Nanobody design against ribosome-binding factor A

The nanobody covers a patch of ribosome-binding factor A, from the Parcubacteria group, where hydrophobic strand residues lie among loops and largely polar helices. All outcomes here are computational: structures and changes in binding alike are predicted, not measured.

Target sequence: MPHTDRRTKVAMLLKELAATFIQQEANANPLITVTNVNISPDLSQATIFFTTIPDGREGDALIFLKRNATNLRNYLKKKMRIKAIPHLEFMVDAGERHRQHMDELVHEIEEKKKE

Starting nanobody: QWQLVESGGGLVQAGGSLRLSCTASGFTFPILMMGWYRQTAGNEREWVAFISSGGSPNYADSVKGRFTISRDNAKNTVYLQMNSLKPEDTAVYYCAAVTFVNFQYRAYWGQGTPVTVSS

Folding the sequences together gives this model.
């Protein structure tokens, strides 16, 4: 069983906590999906990639994220219990994630209806 | 077990109106957003309109000013009022609902209701 390194553990937890913070604090207009988190090798910087549902609202989402960056950082300090929270930047996950709209989130209904 | 039941489709002449409805039932998690996709023959589904649980609507550019989405939270029902219909609005319209479970959004859709706009 491979040992997950600290950088990978931090990125996974940051992604989950950022998604939770956004779900709790945003008004779902648009829904903001955290698609990935990249962390620098020295753990000093993190880029949070996102897209929106519906697509095309990424500008509004970026405004929300920038306005709430301090609140998000404080939330991460509480939840992550690490010495220092990386500096956070937000970036639209433009190309690849657009084709993964609603169909890629979860398709539980089509499987159930076949029964 | 969850259900999304659409109604209100049909045949209408260009310039006419239709009102679609979709009622959600049996969901075990809160529905954060409901709305409509549409699909024409041989094409991918495209989004049309969505409304958040707080009542904030979103529209595709192709329908802005002609379509209005609304919801009745007491009935878990969303409505799509389609005015000034054009032949290019001809499609199967699918109701969609979005929940948040285990750190991810999950999407659900109904069986679709056909809308045909004749010229």
């Amino acid at each position: 069983m491979p040992h997950t390194d600290r950088r990978t553990k931090v990125a996974m937890l940051l992604k989950e906590l950022a998604a939770t913070f956004i779900q709790q604090e945003a008004n779902a207009n648009p829904l903001i999906t955290v698609t990935n988190v990249n962390i620098s090798p020295d753990l000093s910087q993190a880029t949070i990639f996102f897209t929106t549902i519906p697509d095309g609202r990424e500008g509004d989402a970026l405004i929300f994220l920038k306005r709430n960056a301090t609140n998000l950082r404080n939330y991460l300090k509480k939840k992550m219990r690490i010495k220092a929270i990386p500096h956070l930047e937000f970036m639209v996950d433009a190309g690849e994630r657009h084709r993964q709209h609603m169909d890629e989130l979860v398709h539980e209904i089509e499987e159930k209806k076949k029964e | 077990q969850w259900q999304l039941v659409e109604s209100g489709g049909g045949l209408v002449q260009a310039g006419g109106s239709l009102r679609l409805s979709c009622t959600a039932s049996g969901f075990t998690f809160p529905i954060l957003m409901m709305g409509w996709y549409r699909q024409t023959a041989g094409n991918e589904r495209e989004w049309v309109a969505f409304i958040s649980s707080g009542g904030s609507p979103n529209y595709a550019d192709s329908v802005k000013g002609r379509f209005t989405i609304s919801r009745d939270n007491a009935k878990n029902t969303v409505y799509l009022q389609m005015n000034s219909l054009k032949p290019e609005d001809t499609a199967v319209y699918y109701c969609a609902a979005v929940t948040f479970v285990n750190f991810q959004y999950r999407a659900y859709w109904g069986q679709g209701t056909p809308v045909t706009v004749s010229s």

Numbering is sequential along each chain, not by an antibody scheme. At the start, binder Met33 (CDR1), Val98 and Tyr105 (CDR3) gather around target Leu31. Binder Phe100 and Phe103 lie against the target helix carrying Glu16, Ala19 and Gln23, while CDR2 meets the loop at Ala28 and Asn29. Several binder residues also reach target Met102 and its neighbours. Each round is compared with the template, the best design up to that point.

Round 1. L32K/Y108T ranks better than the starting design and becomes the template. In CDR1, Leu32 only grazes target Gln23 and Ala28, whereas Lys32 rests against Gln23 and Leu31, a mixed surface that may suit a long chain with a polar tip. In CDR3, Thr108 gives up the tyrosine's hydrogen bond to target Glu108. Elsewhere the binder gains contact with target Ile53 and Pro54 and loses it with Met102. This round cannot separate the two substitutions.

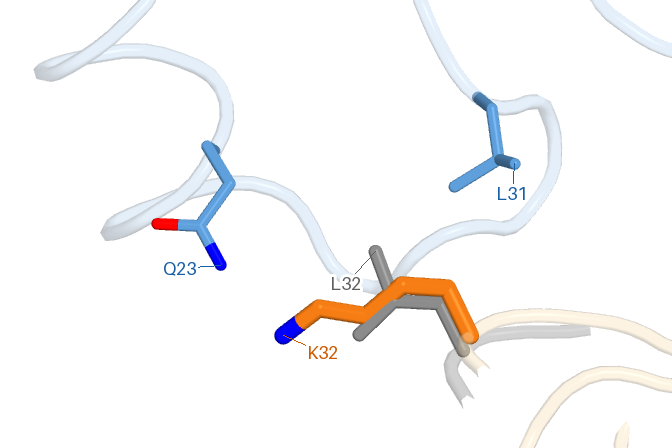
L32K is shown with the old side chain in gray, the new one in orange, and target Gln23 and Leu31 in blue. The close-ups each come from a single predicted structure, whose polar contacts are dashed; a bond that most other predictions lack is treated as absent in the text.

Round 2. F103R/A107N is strongly disfavored by the calculation. In the template's CDR3, Phe103 lies against target Glu16, and Ala107 has no lasting contact. Arginine might seem a natural partner for glutamate, but the variant cannot be placed reliably on the target, so there are no new contacts to explain the result.

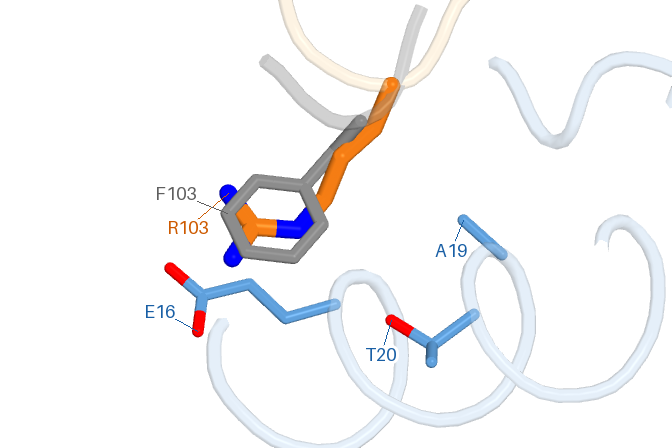
F103R is shown with target Glu16, Ala19 and Thr20.

Round 3. With F100H/Y105W, predicted binding is reduced. The template's Phe100 covers target Ala19 and Gln23, and its Tyr105 lies across the target's strand residues Leu31, Thr33 and Ile53. The variant's position is uncertain. A more polar ring at the helix or a bulkier one over the strands could be responsible.

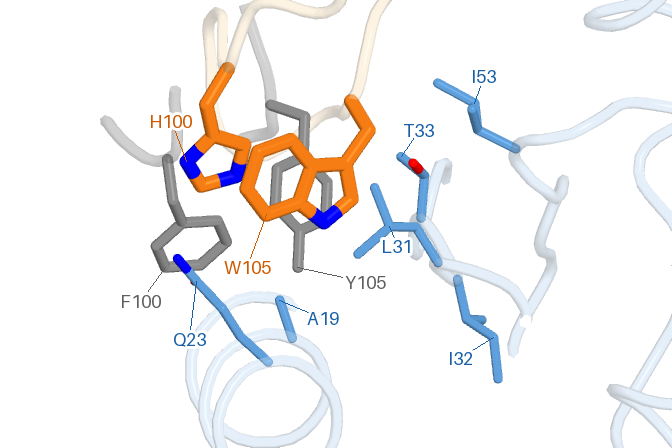
Y105W and F100H appear with target Ala19, Gln23, Leu31, Ile32, Thr33 and Ile53.

Round 4. F100W/A107K is expected to be a stronger binder, and both substitutions are carried forward. Trp100 keeps the phenylalanine's contacts with target Ala19 and Gln23, while Lys107 forms a salt bridge to target Glu104 where alanine had no steady partner. The binder shifts, moving its Met33 from target Ile53 and Pro54 to Ala28, which binder Ser52 leaves. The broader ring and the charge pair are both plausible contributors.

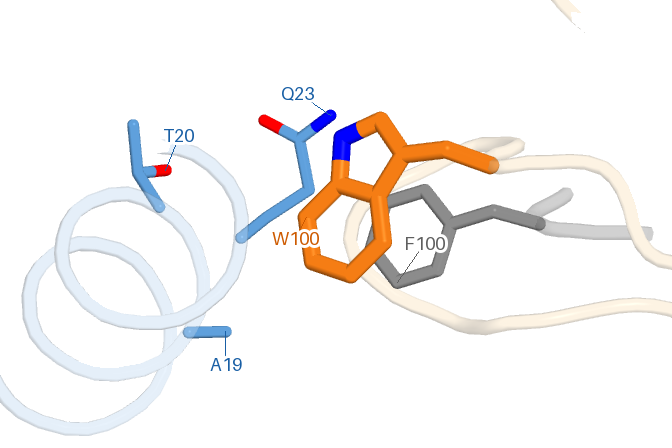
F100W is drawn beside target Ala19, Thr20 and Gln23.

Round 5. S56N leaves predicted binding essentially unchanged and is not kept. In this template, neither serine nor asparagine at this CDR2 position holds a contact with the target. Framework Trp47 gains a hydrogen bond to the backbone of target Asp55, without evident benefit.

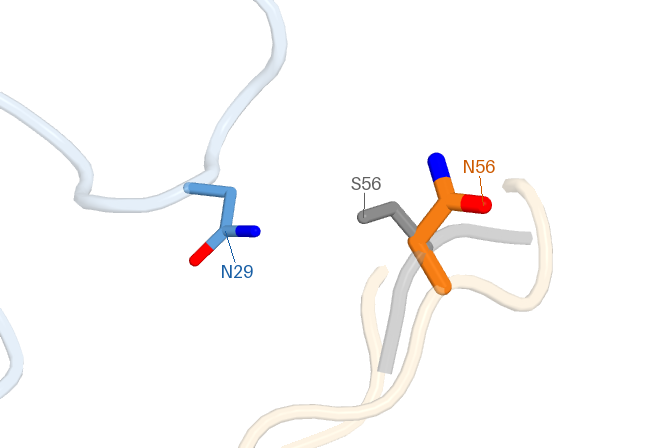
S56N is shown with target Asn29.

Round 6. S56T/Y105K ranks far worse. Binder Ser56 has no steady partner, but Tyr105 now spans target Gln23, Leu31, Ile32 and Thr33. No dependable model of the variant complex emerges. Since position 56 tolerates asparagine, the likelier cause is the exchange of a ring for a flexible, charged chain over a partly hydrophobic strand.

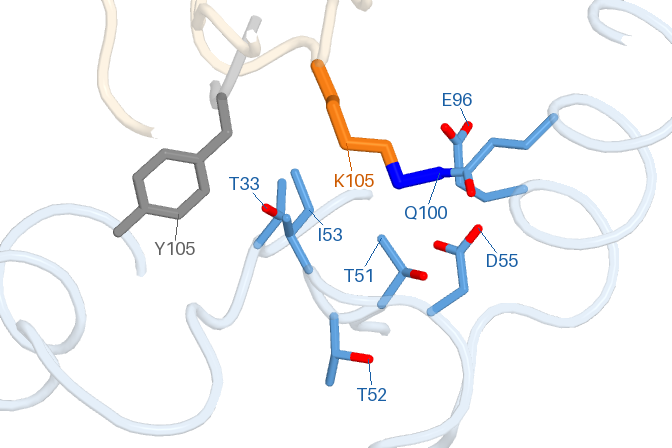
Y105K appears with target Thr33, Thr51, Thr52, Ile53, Asp55, Glu96 and Gln100.

Round 7. W100Y/F103Y is disfavored by the calculation. Binder Tyr100 still meets target Gln23 but loses the tryptophan's contact with Ala19. Binder Tyr103 stays against target Glu16 and reaches Ala19 as well. Covering that alanine from another position apparently does not make up for the smaller ring at 100, although the added hydroxyl at 103 could carry its own cost.

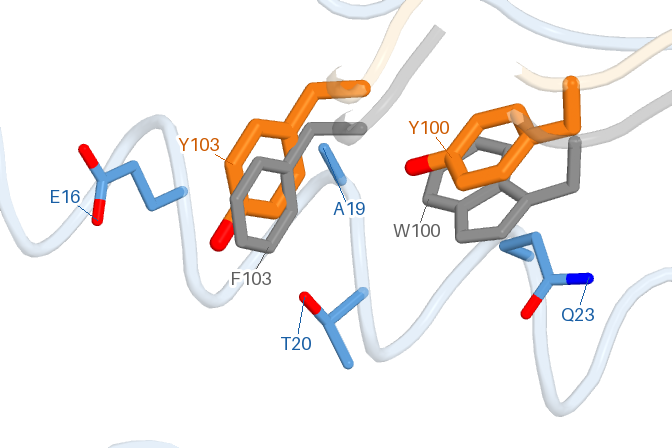
F103Y and W100Y are shown with target Glu16, Ala19, Thr20 and Gln23.

Round 8. M33V improves predicted binding and joins the template. Methionine at this CDR1 position touches target Ala28 and Leu31, and valine keeps only Leu31. In CDR2, Phe50 gains contact with target Ile53, and Asn58 settles against target Asn29. The short, branched side chain may let these neighbours fit more closely while still giving the leucine a hydrophobic partner.

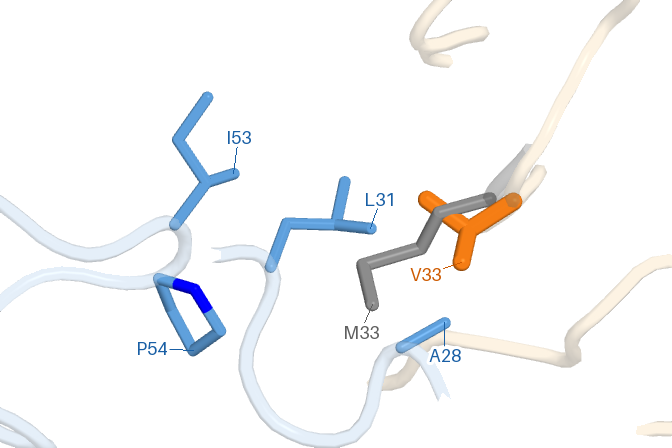
M33V is drawn with target Ala28, Leu31, Ile53 and Pro54.

Round 9. F50V/V98M is expected to be a much weaker binder. Binder Phe50 bridges target Ile53 and Pro54, whereas Val50 reaches only the proline. In CDR3, Met98 meets the same target residues as valine, Leu31 and Ile53. Binder Asn58 also loosens against target Asn29, and Tyr105 leaves target Gln23. Loss of the ring, crowding by methionine, or both may disturb the fit.

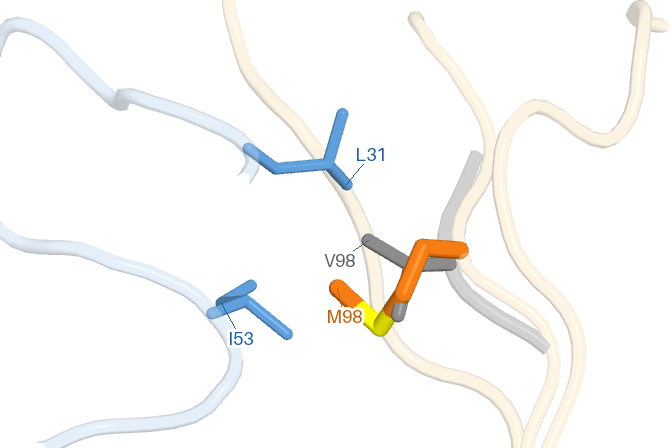
V98M is shown with target Leu31 and Ile53, the old binder overlaid on the new pose.

Round 10. V33Y/Y105L sharply reduces predicted binding. Binder Tyr33 adds target Ala28 to the existing Leu31 contact. Leu105 retains target Gln23 and Thr33 and makes a backbone hydrogen bond to the latter, but loses Leu31 and Ile32. Binder Phe50 trades target Pro54 for Leu31, and Asn58 loses its hydrogen bond to target Asn29. Bulk at 33 may displace CDR2, and leucine covers less of the strand, but neither effect is isolated.

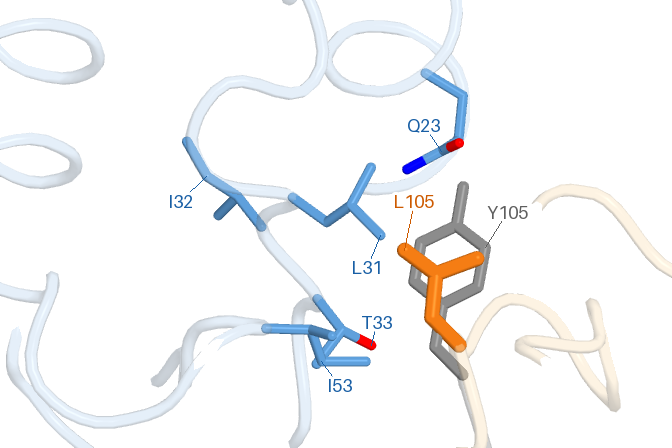
An overlay of the old binder on the new pose shows Y105L with target Gln23, Leu31, Ile32, Thr33 and Ile53.

Round 11. T108Y ranks about the same, so the template keeps Thr108. Neither side chain holds a target contact, and the restored tyrosine does not recover its original hydrogen bond to target Glu108. This hints that L32K matters more in round 1, though the template has changed since then.

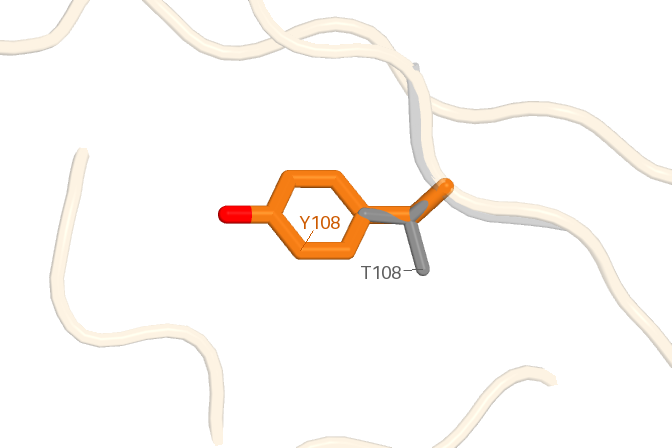
T108Y is shown in overlay, with no target residue near enough to draw.

Round 12. V33W/F50G ranks worse. Binder Trp33 extends from target Leu31 to Ile53, while Gly50 has no side chain to cover Ile53 and Pro54. Binder Asn58 sits less closely against target Asn29, and framework Arg45 gains a hydrogen bond to the backbone of target Glu104. A large ring supplied from CDR1 does not seem to replace the one removed from CDR2.

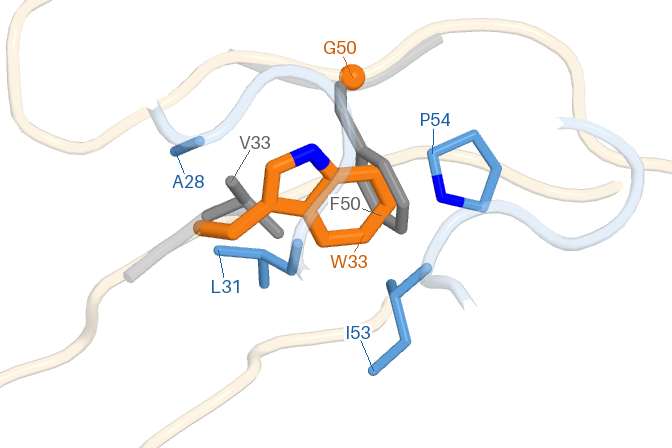
V33W and F50G appear in overlay with target Ala28, Leu31, Ile53 and Pro54.

Round 13. S52I/Q104D is heavily disfavored by the calculation. In CDR2, Ile52 reaches target Ala28 where serine has no steady contact. In CDR3, Gln104 only brushes target Lys15, and Asp104 is similarly marginal at Thr33 and Arg99. Binder Lys107 loses its contact with target Ile53. These modest differences do not explain so large a drop.

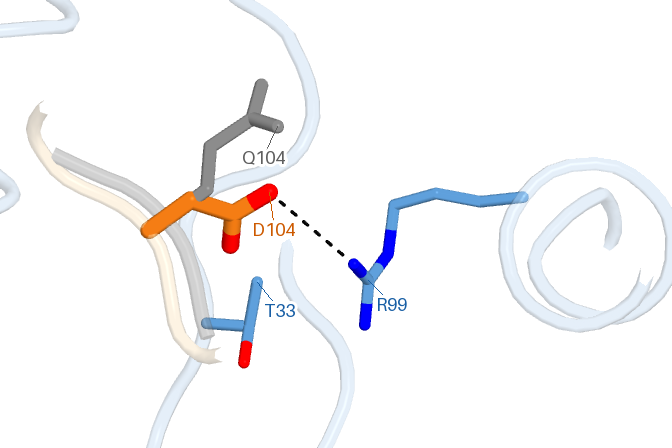
Q104D is shown in overlay with target Thr33 and Arg99.

Round 14. With F103N, predicted binding is greatly reduced. Asparagine forms a hydrogen bond to target Glu16 in place of the ring's contact with that residue. The binder shifts, and its Tyr105 leaves target Gln23 and gains Ile53. As a lone substitution, this suggests that a broad nonpolar face against the helix is worth more than an added hydrogen bond, which must compete with water.

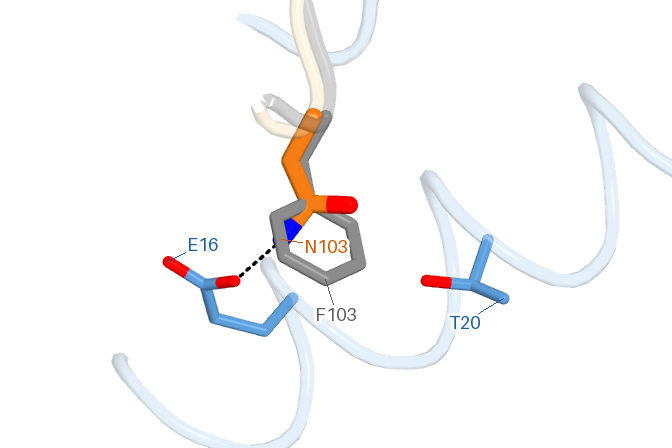
An overlay shows F103N with target Glu16 and Thr20.

Round 15. F50I/F103I is expected to bind much more weakly. Binder Ile50 merely skims target Ala28, Asn29 and Pro54, where phenylalanine sits firmly against Ile53 and Pro54. Binder Ile103 still touches target Glu16. Both replacements are hydrophobic, so ring size or shape probably matters at one or both sites.

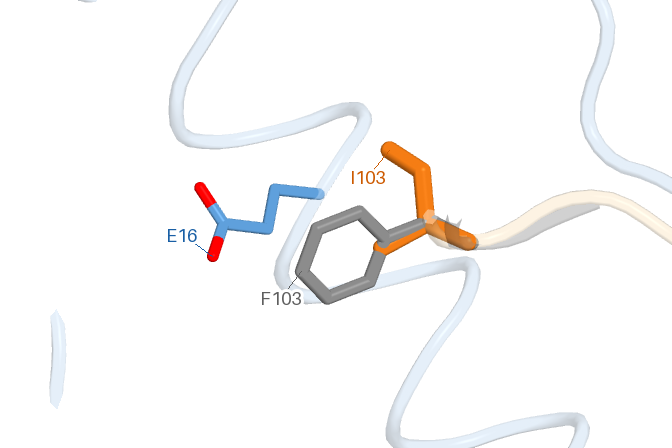
F103I is drawn in overlay beside target Glu16.

Round 16. W100Y on its own ranks far worse. As in round 7, tyrosine keeps target Gln23 and loses Ala19, while this time binder Tyr105 gains target Ile53. The cost can now be assigned to position 100, where the larger indole probably spans the helix surface more fully.

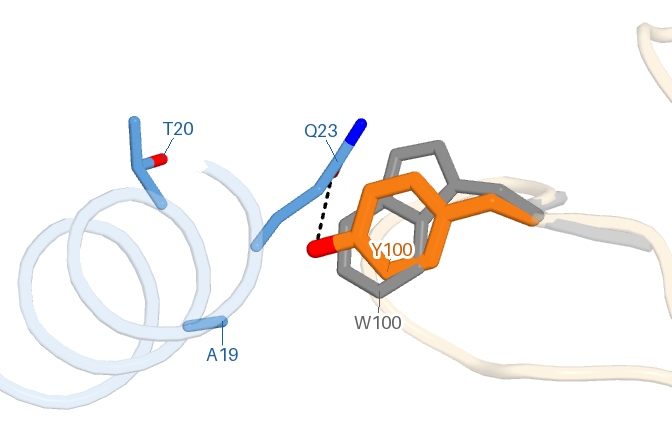
W100Y appears in overlay with target Ala19, Thr20 and Gln23.

Round 17. N58S/V98Q is strongly disfavored by the calculation. In the template, Asn58 rests against target Asn29 and hydrogen bonds to it, and Val98 meets target Leu31 and Ile53. The variant has no trustworthy placement. A polar amide beside those hydrophobic residues is a plausible liability, but shortening residue 58 may also contribute.

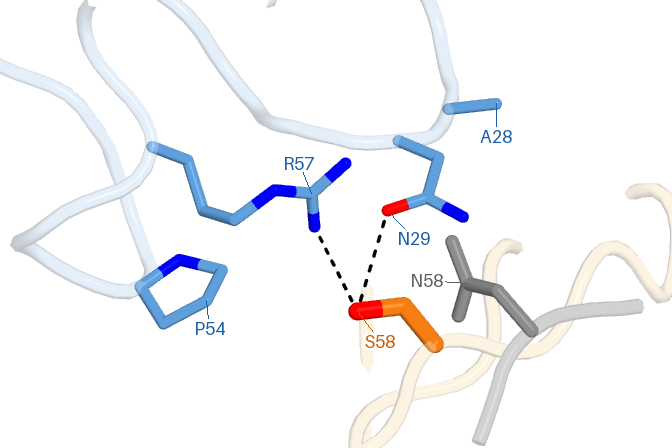
N58S is shown with target Ala28, Asn29, Pro54 and Arg57.

Round 18. N58T/Q104T is favored by the calculation, and both substitutions are kept. Binder Thr58 stays against target Asn29 without the asparagine's hydrogen bond, so that bond appears dispensable. Binder residue 104 remains peripheral, exchanging a glancing contact with target Lys15 for one with Thr33. Binder Lys32 gains contact with target Ala28 and regains Leu31, which may reflect better seating of CDR1. Neither substitution can be credited alone.

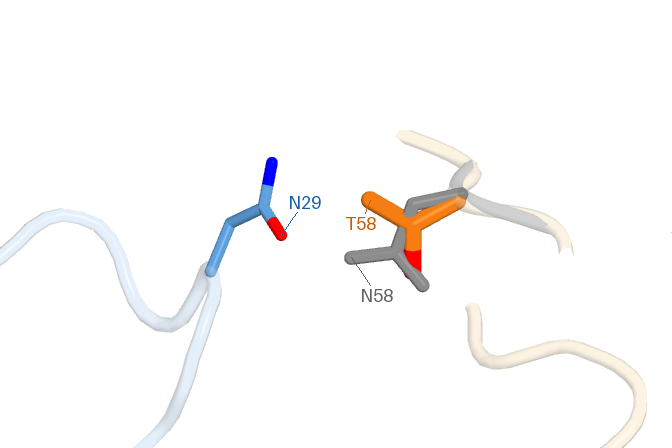
An overlay shows N58T beside target Asn29.

The best design is that of round 18, which carries L32K/M33V/N58T/F100W/Q104T/A107K/Y108T. It ranks far better than the start, and its interface is predicted with confidence.

Final nanobody: QWQLVESGGGLVQAGGSLRLSCTASGFTFPIKVMGWYRQTAGNEREWVAFISSGGSPTYADSVKGRFTISRDNAKNTVYLQMNSLKPEDTAVYYCAAVTWVNFTYRKTWGQGTPVTVSS

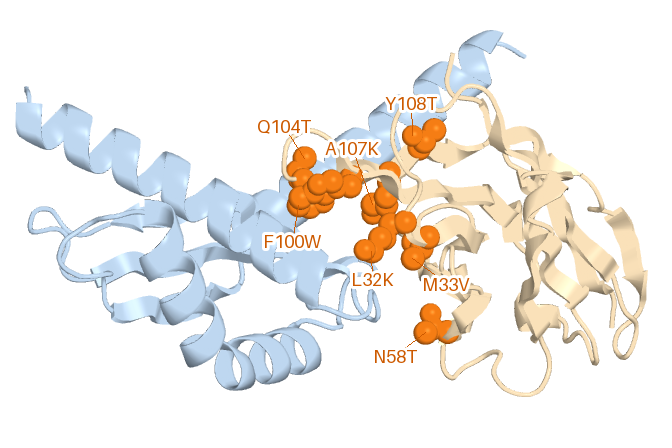
The whole final complex is shown with the target in pale blue, the binder in pale orange, and side chains that differ from the start as orange spheres.

The predictions favor a binder that covers the target's hydrophobic strand residues and lays aromatic rings along the adjoining helix. Target Leu31 is surrounded by binder Lys32, Val33, Val98 and Tyr105, while target Ile53 and Pro54 are covered by binder Phe50, with help from Val98 and Trp47. On the target helix, binder Trp100 meets Ala19 and Gln23, and Phe103 meets Glu16. Single substitutions give the firmest preferences: tryptophan over tyrosine at 100, phenylalanine over asparagine at 103, and valine over methionine at 33.

Paired substitutions give less direct support for phenylalanine at binder position 50, a compact hydrophobic residue at 98 and tyrosine at 105. The same caution applies to Lys32, to Thr58 against target Asn29, and to Lys107, whose chain touches target Ile53 while its charge pairs with Glu104. Framework Glu44 and Arg45 meet target His101 and His107 but are untested, and the single substitutions at binder positions 56 and 108 make little difference.

The calculation argues against shrinking the binder's rings at 50, 100, 103 and 105, or trading them for polar or charged side chains, even when a new hydrogen bond results. Large aromatics at 33 and the S52I/Q104D pair also occur only in designs that rank worse. Predicted binding is best with those rings in place and compact side chains beside them.